# Side-chain recognition between a minibinder and FliS

The target is the flagellar secretion chaperone FliS from Castellaniella.

Target sequence: MTYAPRSRTARATGSYANIGLETEVMGASPERLISLLFRGAQTALAQARHHLRNGNVAERGKALSKAIDIVESGLKASVDTERGGEVARHLIAAYELIIRDLMQANLHQDEAKLDSAEALLNNLAEAWQIAADPQFGLSATAP

Starting minibinder sequence: NIENIPEENETEEQVEEAAEMAEEVPDALRKYGFAGARSVVPSKLSEKQRKRILKLLRELREELRENGWSFEGVDEQ

This is the structural model for those sequences.
């Protein structure tokens, strides 16, 4: 099965596991940066769920805080409210809801809030990948 | 200094409004397509924002490594 943007189709350039993060971030298009932030937040949530299920309270908290940071300082902070109009305002509201649910999941150890935040984040990431960066999410780590 | 964050004590009314707006966004992004999605992100992100993004992802990568995760993640989903 072909994962279009994975470096496996261009092995001489290395794999995603070996790509320097600084080079990727500083050179990426705005659309790709958002894709990377979604993936980062999703990964942090997967880590948080793993720790929640294994009873690692401190590590769960760190993972949730990282996900919150990525959504707030990365995703939300990158929204163009001047040009994006109603969609931008709604996107900010979606990010704020994710952040609120993750904070509540962290504070109350509430897996239902983690689930809600993750579902919305995943839905946004999928919509973004289809609409703005179609080559990204299909090849990298889509299970 | 950052006390003016938009969610000043996030009232119940603000949470309900956010939830209603949030339900529309995935479909709106799909419906408006590539041009619509690009309108919600500046055509060029500042160097300052790129450095902030880099810091966020570096910290994530380090935390994953400290917990024994690889780029492939954990199979407990």
């Amino acid at each position: 099965m072909t994962y279009a943007p994975r470096s496996r189709t261009a092995r001489a350039t290395g794999s995603y596991a070996n790509i320097g993060l600084e080079t990727e971030v500083m050179g990426a298009s705005p659309e790709r940066l958002i894709s990377l932030l979604f993936r980062g937040a999703q990964t942090a949530l997967a880590q948080a769920r793993h720790h929640l299920r294994n009873g690692n309270v401190a590590e769960r908290g760190k993972a949730l805080s990282k996900a919150i940071d990525i959504v707030e300082s990365g995703l939300k902070a990158s929204v163009d409210t001047e040009r994006g109009g109603e969609v931008a305002r709604h996107l900010i509201a979606a990010y704020e809801l994710i952040i609120r649910d993750l904070m509540q999941a962290n504070l109350h150890q509430d897996e239902a809030k983690l689930d809600s935040a993750e579902a919305l984040l995943n839905n946004l990431a999928e919509a973004w990948q289809i609409a703005a960066d179609p080559q990204f999410g299909l090849s990298a780590t889509a299970p | 200094n950052i006390e003016n964050i938009p969610e000043e004590n996030e009232t119940e009314e603000q949470v309900e409004e956010a939830a209603e707006m949030a339900e529309e966004v995935p479909d709106a992004l799909r419906k408006y397509g590539f041009a619509g999605a690009r309108s919600v992100v500046p055509s060029k992100l500042s160097e300052k924002q790129r450095k902030r993004i880099l810091k966020l992802l570096r910290e994530l990568r380090e935390e994953l490594r400290e917990n024994g995760w690889s780029f492939e993640g954990v199979d407990e989903q």

All structures and binding outcomes here are predicted, not measured.

## The third helix and its flanking loops

Round 1 introduces R50W/E63D, and the binder's predicted affinity falls steeply. In the starting design, Arg50 of helix 3 hydrogen-bonds to the backbone of target Val25 and Ala28 while lying against Met26 and Leu33. Binder Glu63 is only marginally in contact. The variant cannot be placed reliably on the target, so the explanation is an inference: a rigid indole probably cannot reproduce arginine's reach and hydrogen bonding. The starting design remains the incumbent.

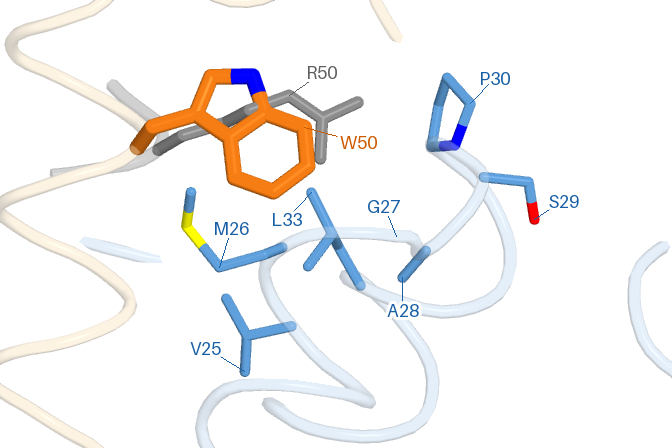
R50W beside target Val25, Met26, Ala28 and Leu33, with the old side chain gray, the new one orange and target residues blue. Each close-up shows one of several predicted models, with close polar atoms joined by dashes; only those that persist from model to model count as bonds in the text.

Round 2 tests M21T/N67E, which is expected to come out level with the incumbent. Thr21 gives up methionine's packing against target His90 and Ala93. Glu67 keeps a hydrogen bond to target His51 and exchanges the one to Glu59 for one to Gln47. The effects may be small or may cancel, and neither swap is kept.

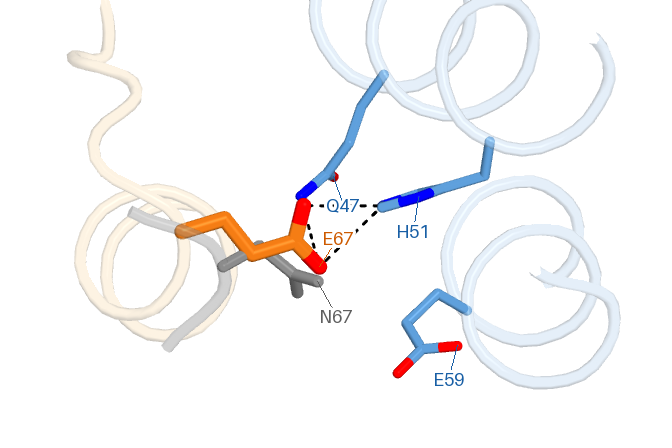
N67E with target Gln47, His51 and Glu59.

With E72P in round 3, the modelled association seems to improve. Glu72, in the loop after helix 3, has no lasting partner, whereas Pro72 rests on target Thr43 and hydrogen-bonds through its backbone to Arg39. Binder Val74 also replaces Arg61 against target Leu21. Proline restricts backbone rotation and may settle the loop onto the target. This lone swap earns the credit and enters the incumbent.

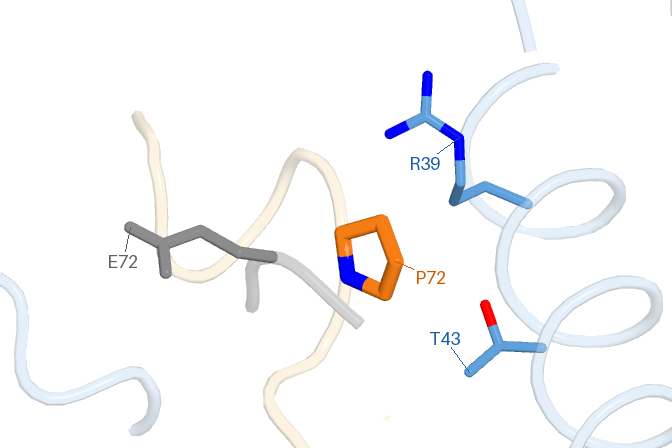
E72P near target Arg39 and Thr43, with the old binder overlaid on the new pose.

After V41S/V74I in round 4, computed binding moves sharply downward. Binder Val41 lies against target Ile34 and Trp128, but serine retains only Trp128, and binder Gln49 loses its hydrogen bonds to the backbone of target Ser73 and Gly74. Ile74 meets target Leu21 just as valine does. The likelier cause is therefore a small polar group on a hydrophobic patch, and the pair is dropped.

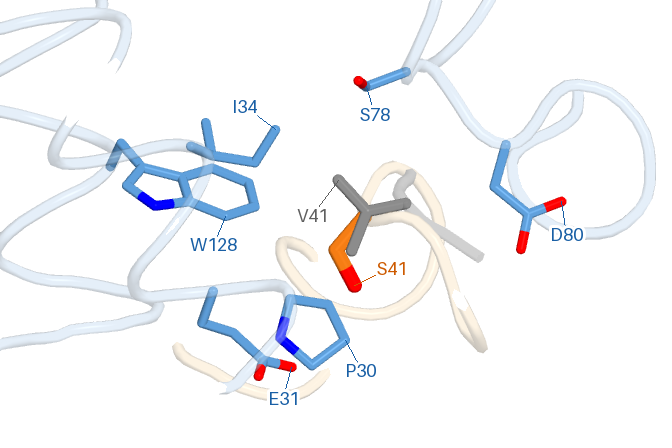
V41S among target Pro30, Ile34, Asp80 and Trp128.

Round 5's binder carries V41Y/N67S, and its predicted association is disfavored relative to the incumbent. Tyr41 extends to target Leu75, Ser78, Val79 and Leu91, hydrogen-bonding to Tyr95 and the Leu75 backbone, while Ser67 bonds to target Gln47. However, binder Val40 leaves target Trp128, and Gln49 again loses its bonds to the target backbone. The large ring may gain contacts by displacing its neighbors. The incumbent stays.

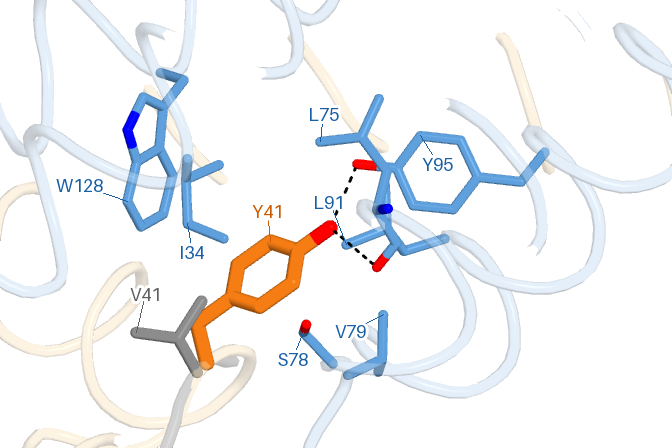
V41Y with target Ile34, Leu75, Tyr95 and Trp128.

## Aromatic side chains and the amino-terminal loop

Under R30Q/F71W in round 6, predicted affinity goes down. Gln30 lacks arginine's hydrogen bond to target Asn123 and only grazes Ile130. Binder Phe71 covers target Arg39 and Gly40, but the bulkier tryptophan holds only Gly40, suggesting a poorer fit. Either loss could account for the decline, and both swaps are set aside.

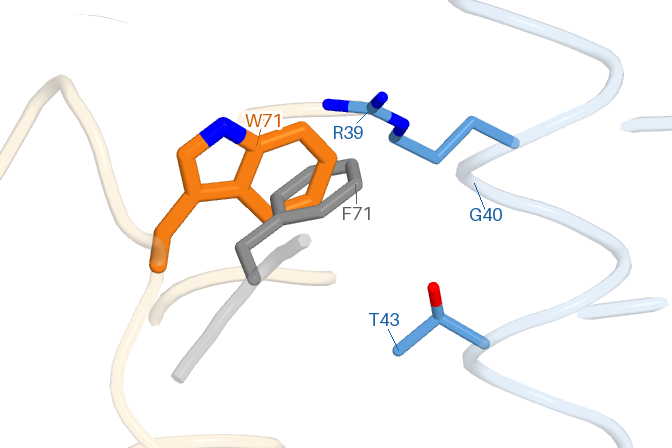
F71W beside target Arg39, Gly40 and Thr43.

With E10L/F34Y introduced in round 7, modelled affinity rises. Tyr34 keeps phenylalanine's contact with target Ala132, adds packing against Glu31 and makes a main-chain hydrogen bond with Ala131. Binder position 10 has no persistent partner before or after, although leucine removes a negative charge. The visible gains center on position 34, but the two effects are not separated. Both swaps are carried forward.

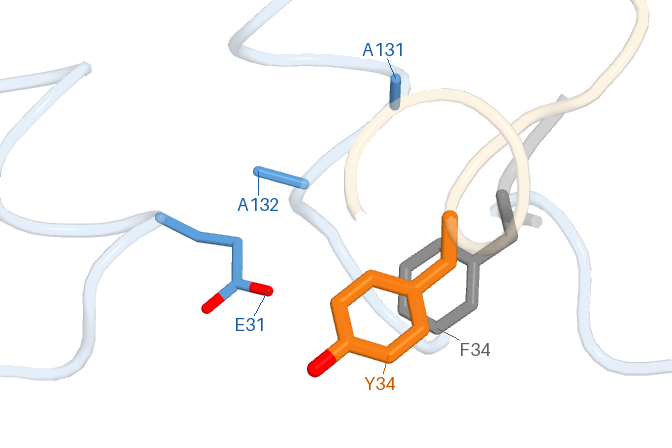
F34Y with target Glu31, Ala131 and Ala132.

Round 8 tests E7P/V15A, which is predicted to come out ahead of the incumbent. Glu7 has no settled contact, whereas Pro7 nestles against target Glu96, Ile99 and Arg100. Ala15 packs against target Arg100, which valine only skims. Binder Glu3 also reaches target Arg89 and Ile92, and the Leu10 backbone bonds to target Arg100. A stiffer loop and a smaller helix side chain plausibly let this segment lie closer. The pair joins the incumbent.

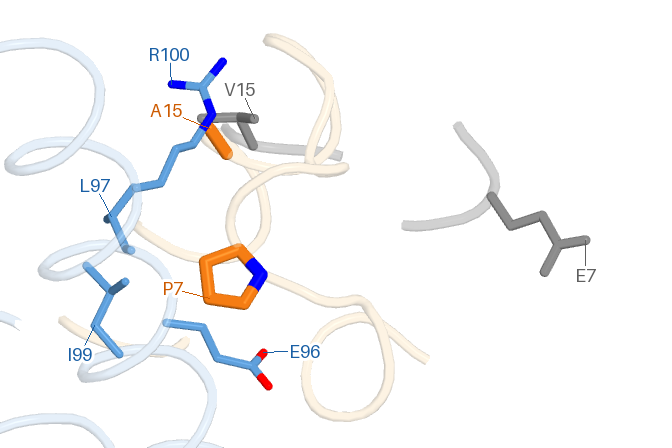
E7P/V15A near target Glu96, Leu97, Ile99 and Arg100, with the old binder overlaid on the new pose.

## The helical faces and adjoining loops

With V41I/R58K in round 9, the computed association seems to hold. Ile41 preserves valine's contacts with target Ile34, Trp128 and Arg83 and adds Pro30, as suits a slightly longer branched hydrophobe. Lys58 keeps the positive charge but loses arginine's salt bridge to target Glu22. The exchange brings no net advantage and is not adopted.

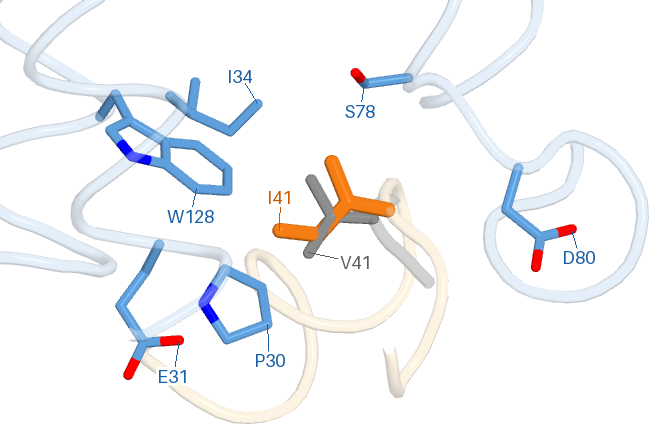
V41I among target Pro30, Ile34 and Trp128.

Per the model, binding moves downward after M21H/E76Y in round 10. His21 still lies on target His90 but loses methionine's backbone hydrogen bond to it and the packing against Ala93. Tyr76 merely brushes target Thr141. Since threonine at 21 sheds contacts without evident cost in round 2, lost packing alone is an unconvincing explanation. The cause stays unresolved and the incumbent stands.

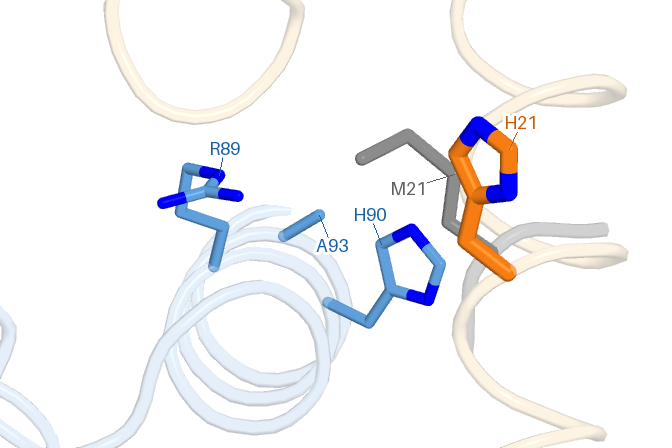
M21H beside target Arg89, His90 and Ala93.

For the binder carrying P26A/K51R in round 11, predicted association is favored over the incumbent. Arg51 retains lysine's packing against target Met26 and adds a salt bridge to Glu22. Ala26 makes less contact than proline with target Asn123 and Leu124, but binder Glu23 now bonds to target Asn123 and binder Leu29 reaches target Trp128. A few contacts nearer the binder's amino terminus lapse. Removing a proline may relax helix 1, the new ion pair may help, or both. The two swaps are retained.

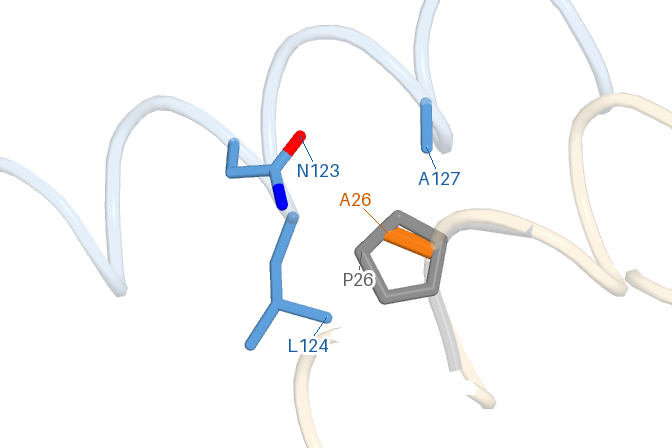
P26A with target Asn123, Leu124 and Ala127.

Under E24A/R58M in round 12, computed affinity holds steady. Ala24 forfeits the hydrogen bond to target His90, and Met58 trades the salt bridge with target Glu22 for packing against Asn18. These polar links appear dispensable, perhaps because water competes well for them, which agrees with the tolerance of lysine at 58. Neither swap is taken up.

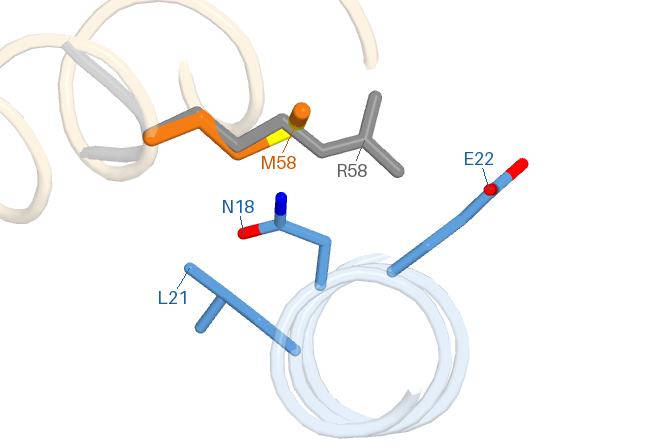
R58M near target Asn18, Leu21 and Glu22.

Round 13 introduces L45Y/L57F, and predicted affinity is essentially unchanged. Tyr45 keeps leucine's packing against target Pro30, Leu33 and Ser78 and adds a hydrogen bond to Ser78. Phe57 engages target Leu21, Val25, Leu36 and Leu37, which leucine scarcely reaches. Yet binder Pro42 leaves target Asp80, and Gln49 loses its bonds to the target backbone. Better filling may be offset by disturbance nearby, and the incumbent remains.

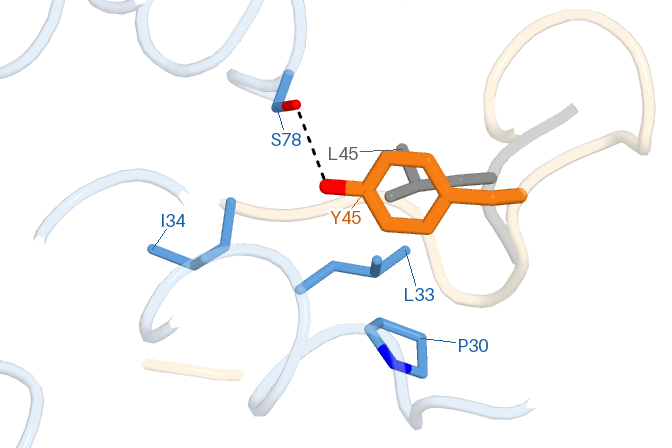
L45Y with target Pro30, Leu33, Ile34 and Ser78.

Tested in round 14, I5E/F71E is expected to finish behind the incumbent. Binder Ile5 has only a glancing contact with target Glu96, whereas Phe71 sits on target Arg39 and Gly40. Neither glutamate finds a stable partner. Binder Ile2 and Glu3 also detach from target Ala93 and Arg89, respectively. Replacing hydrophobic surface with charge could thus loosen either end of the chain, and both swaps are discarded.

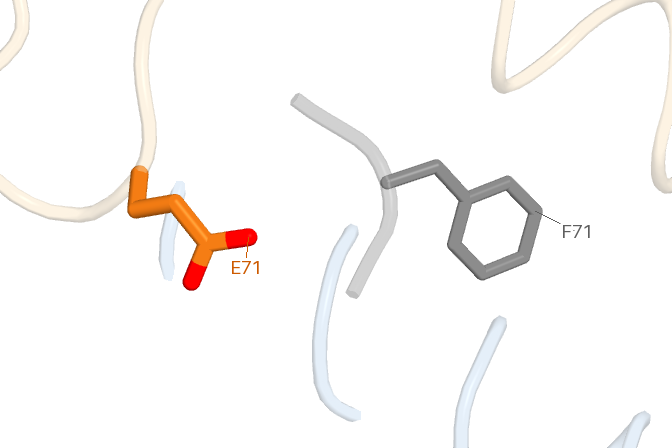
F71E with the old binder overlaid on the new pose and no target residue near enough to draw.

With E12D/I53V in round 15, the modelled association appears to hold. Each swap shortens a side chain by one carbon while preserving its character. Asp12 maintains the salt bridge to target Arg100, and Val53 stays on target Val25 and Leu37 while releasing Leu33. Binder Leu10 and Ala15 pick up contacts with target Arg100, possibly compensating. The pair is not kept.

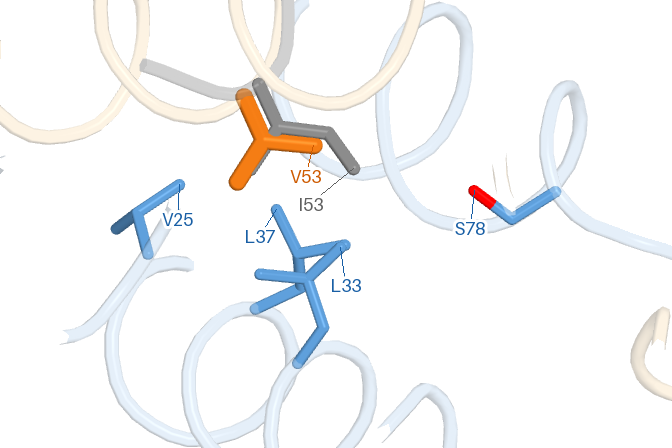
I53V beside target Val25, Leu33 and Leu37.

## The second helix, central loop and carboxy-terminal region

After V41I/W69F in round 16, predicted binding moves neither up nor down. Here Val41 packs only against target Trp128, and isoleucine adds Pro30, Glu31 and Ile34. Phe69 keeps tryptophan's contacts with target Gln47 and His50 but not Ala46. A smaller aromatic ring seems adequate in this pairing, and the incumbent is unchanged.

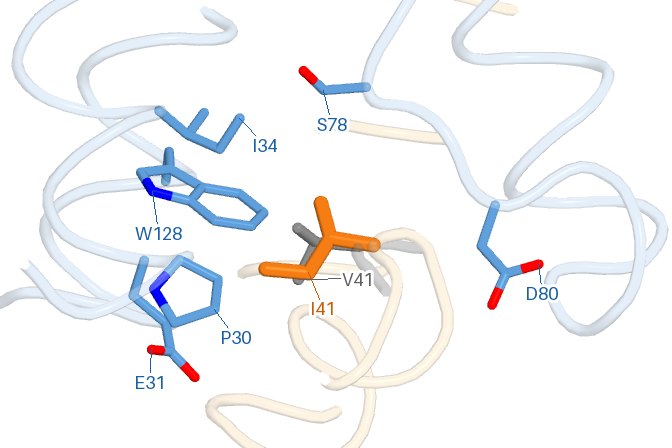
V41I with target Pro30, Glu31, Ile34 and Trp128.

In round 17 the binder carries V41I/P72E, and its computed association is on par with the incumbent. Ile41 makes the same added contacts as in round 16. Glu72 loses proline's packing against target Thr43 but keeps the backbone hydrogen bond to Arg39, which it lacks before the swap in round 3. The loop may now hold its position without proline, or isoleucine may mask a loss. Val41 and Pro72 stay.

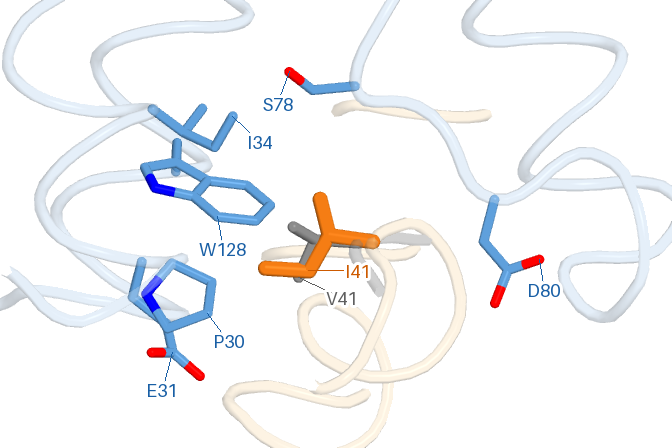
V41I amid target Pro30, Glu31, Ile34, Ser78, Asp80 and Trp128.

Under E63L/V74F in round 18, predicted affinity stays level. Leu63 packs against target Lys62 and Ala63, in a region that glutamate hardly engages. Phe74 extends valine's contact with target Leu21 to Glu24 and Leu36, and binder Arg61 gains a hydrogen bond to target Asn18. The contacts do not explain why this broader interface brings no benefit. Neither swap is adopted.

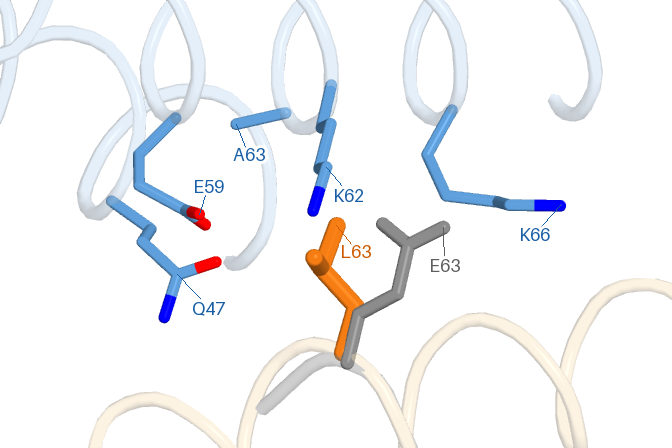
E63L near target Gln47, Lys62, Ala63 and Lys66.

With Y34F/G36V introduced in round 19, modelled affinity holds steady. Phe34 loses tyrosine's hydrogen bond to target Glu31 but still packs there, keeps the main-chain bond with Ala131 and gains Ala132. Val36 just grazes target Val87, where glycine has no regular contact. The hydroxyl thus seems inessential, a caution against crediting it for round 7. The incumbent is retained.

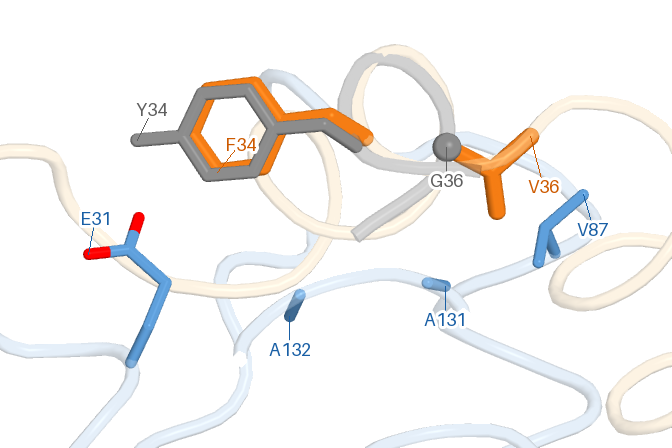
Y34F/G36V with target Glu31, Val87, Ala131 and Ala132.

## The whole interface

The best design is the incumbent established in round 11, carrying E7P/E10L/V15A/P26A/F34Y/K51R/E72P. It is predicted to bind far better than the start, and its interface is modelled with confidence.

Final sequence: NIENIPPENLTEEQAEEAAEMAEEVADALRKYGYAGARSVVPSKLSEKQRRRILKLLRELREELRENGWSFPGVDEQ

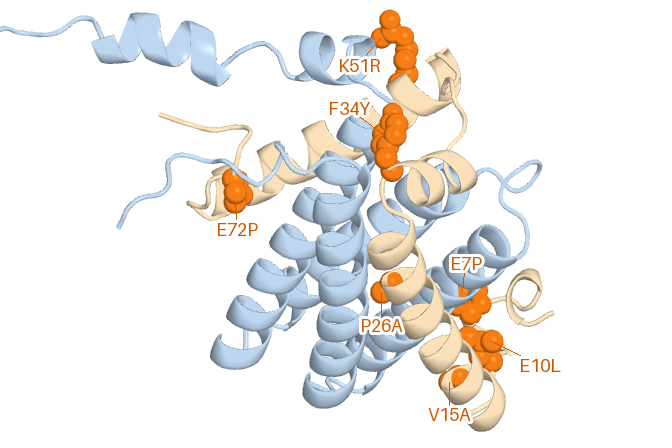
The final complex, with the target pale blue, the binder pale orange and side chains that differ from the start as orange spheres.

The predictions favor an extended hydrophobic interface registered by hydrogen bonds to the target backbone. Binder Val25, Leu29 and Val40 cover the surface around target Leu91, Leu124 and Trp128, while binder Ile53, Leu54, Leu56 and Leu60 run from target Leu21 and Val25 to Ile70. Most of these are supported by structure alone. The paired swaps point most strongly to arginine at binder position 50 and a branched hydrophobe, valine or isoleucine, at 41. They also favor keeping Phe71, and no variant that loses Gln49's bonds to the target backbone comes out ahead.

Around this core, the predictions favor proline at binder position 7 together with alanine at 15 near target Arg100, alanine at 26 together with arginine at 51, and leucine at 10 together with tyrosine at 34, although phenylalanine there also appears acceptable. Proline at 72 helps in at least the starting background. Binder positions 24, 58 and 63 look permissive.

The changes to avoid, each inferred from a pair, are tryptophan at 50, serine or tyrosine at 41, and tryptophan or glutamate at 71. Gln30, Glu5 and the combination of His21 with Tyr76 are also suspect. Larger side chains repeatedly add contacts without improving predicted binding, so each should be judged as well by what its neighbors lose.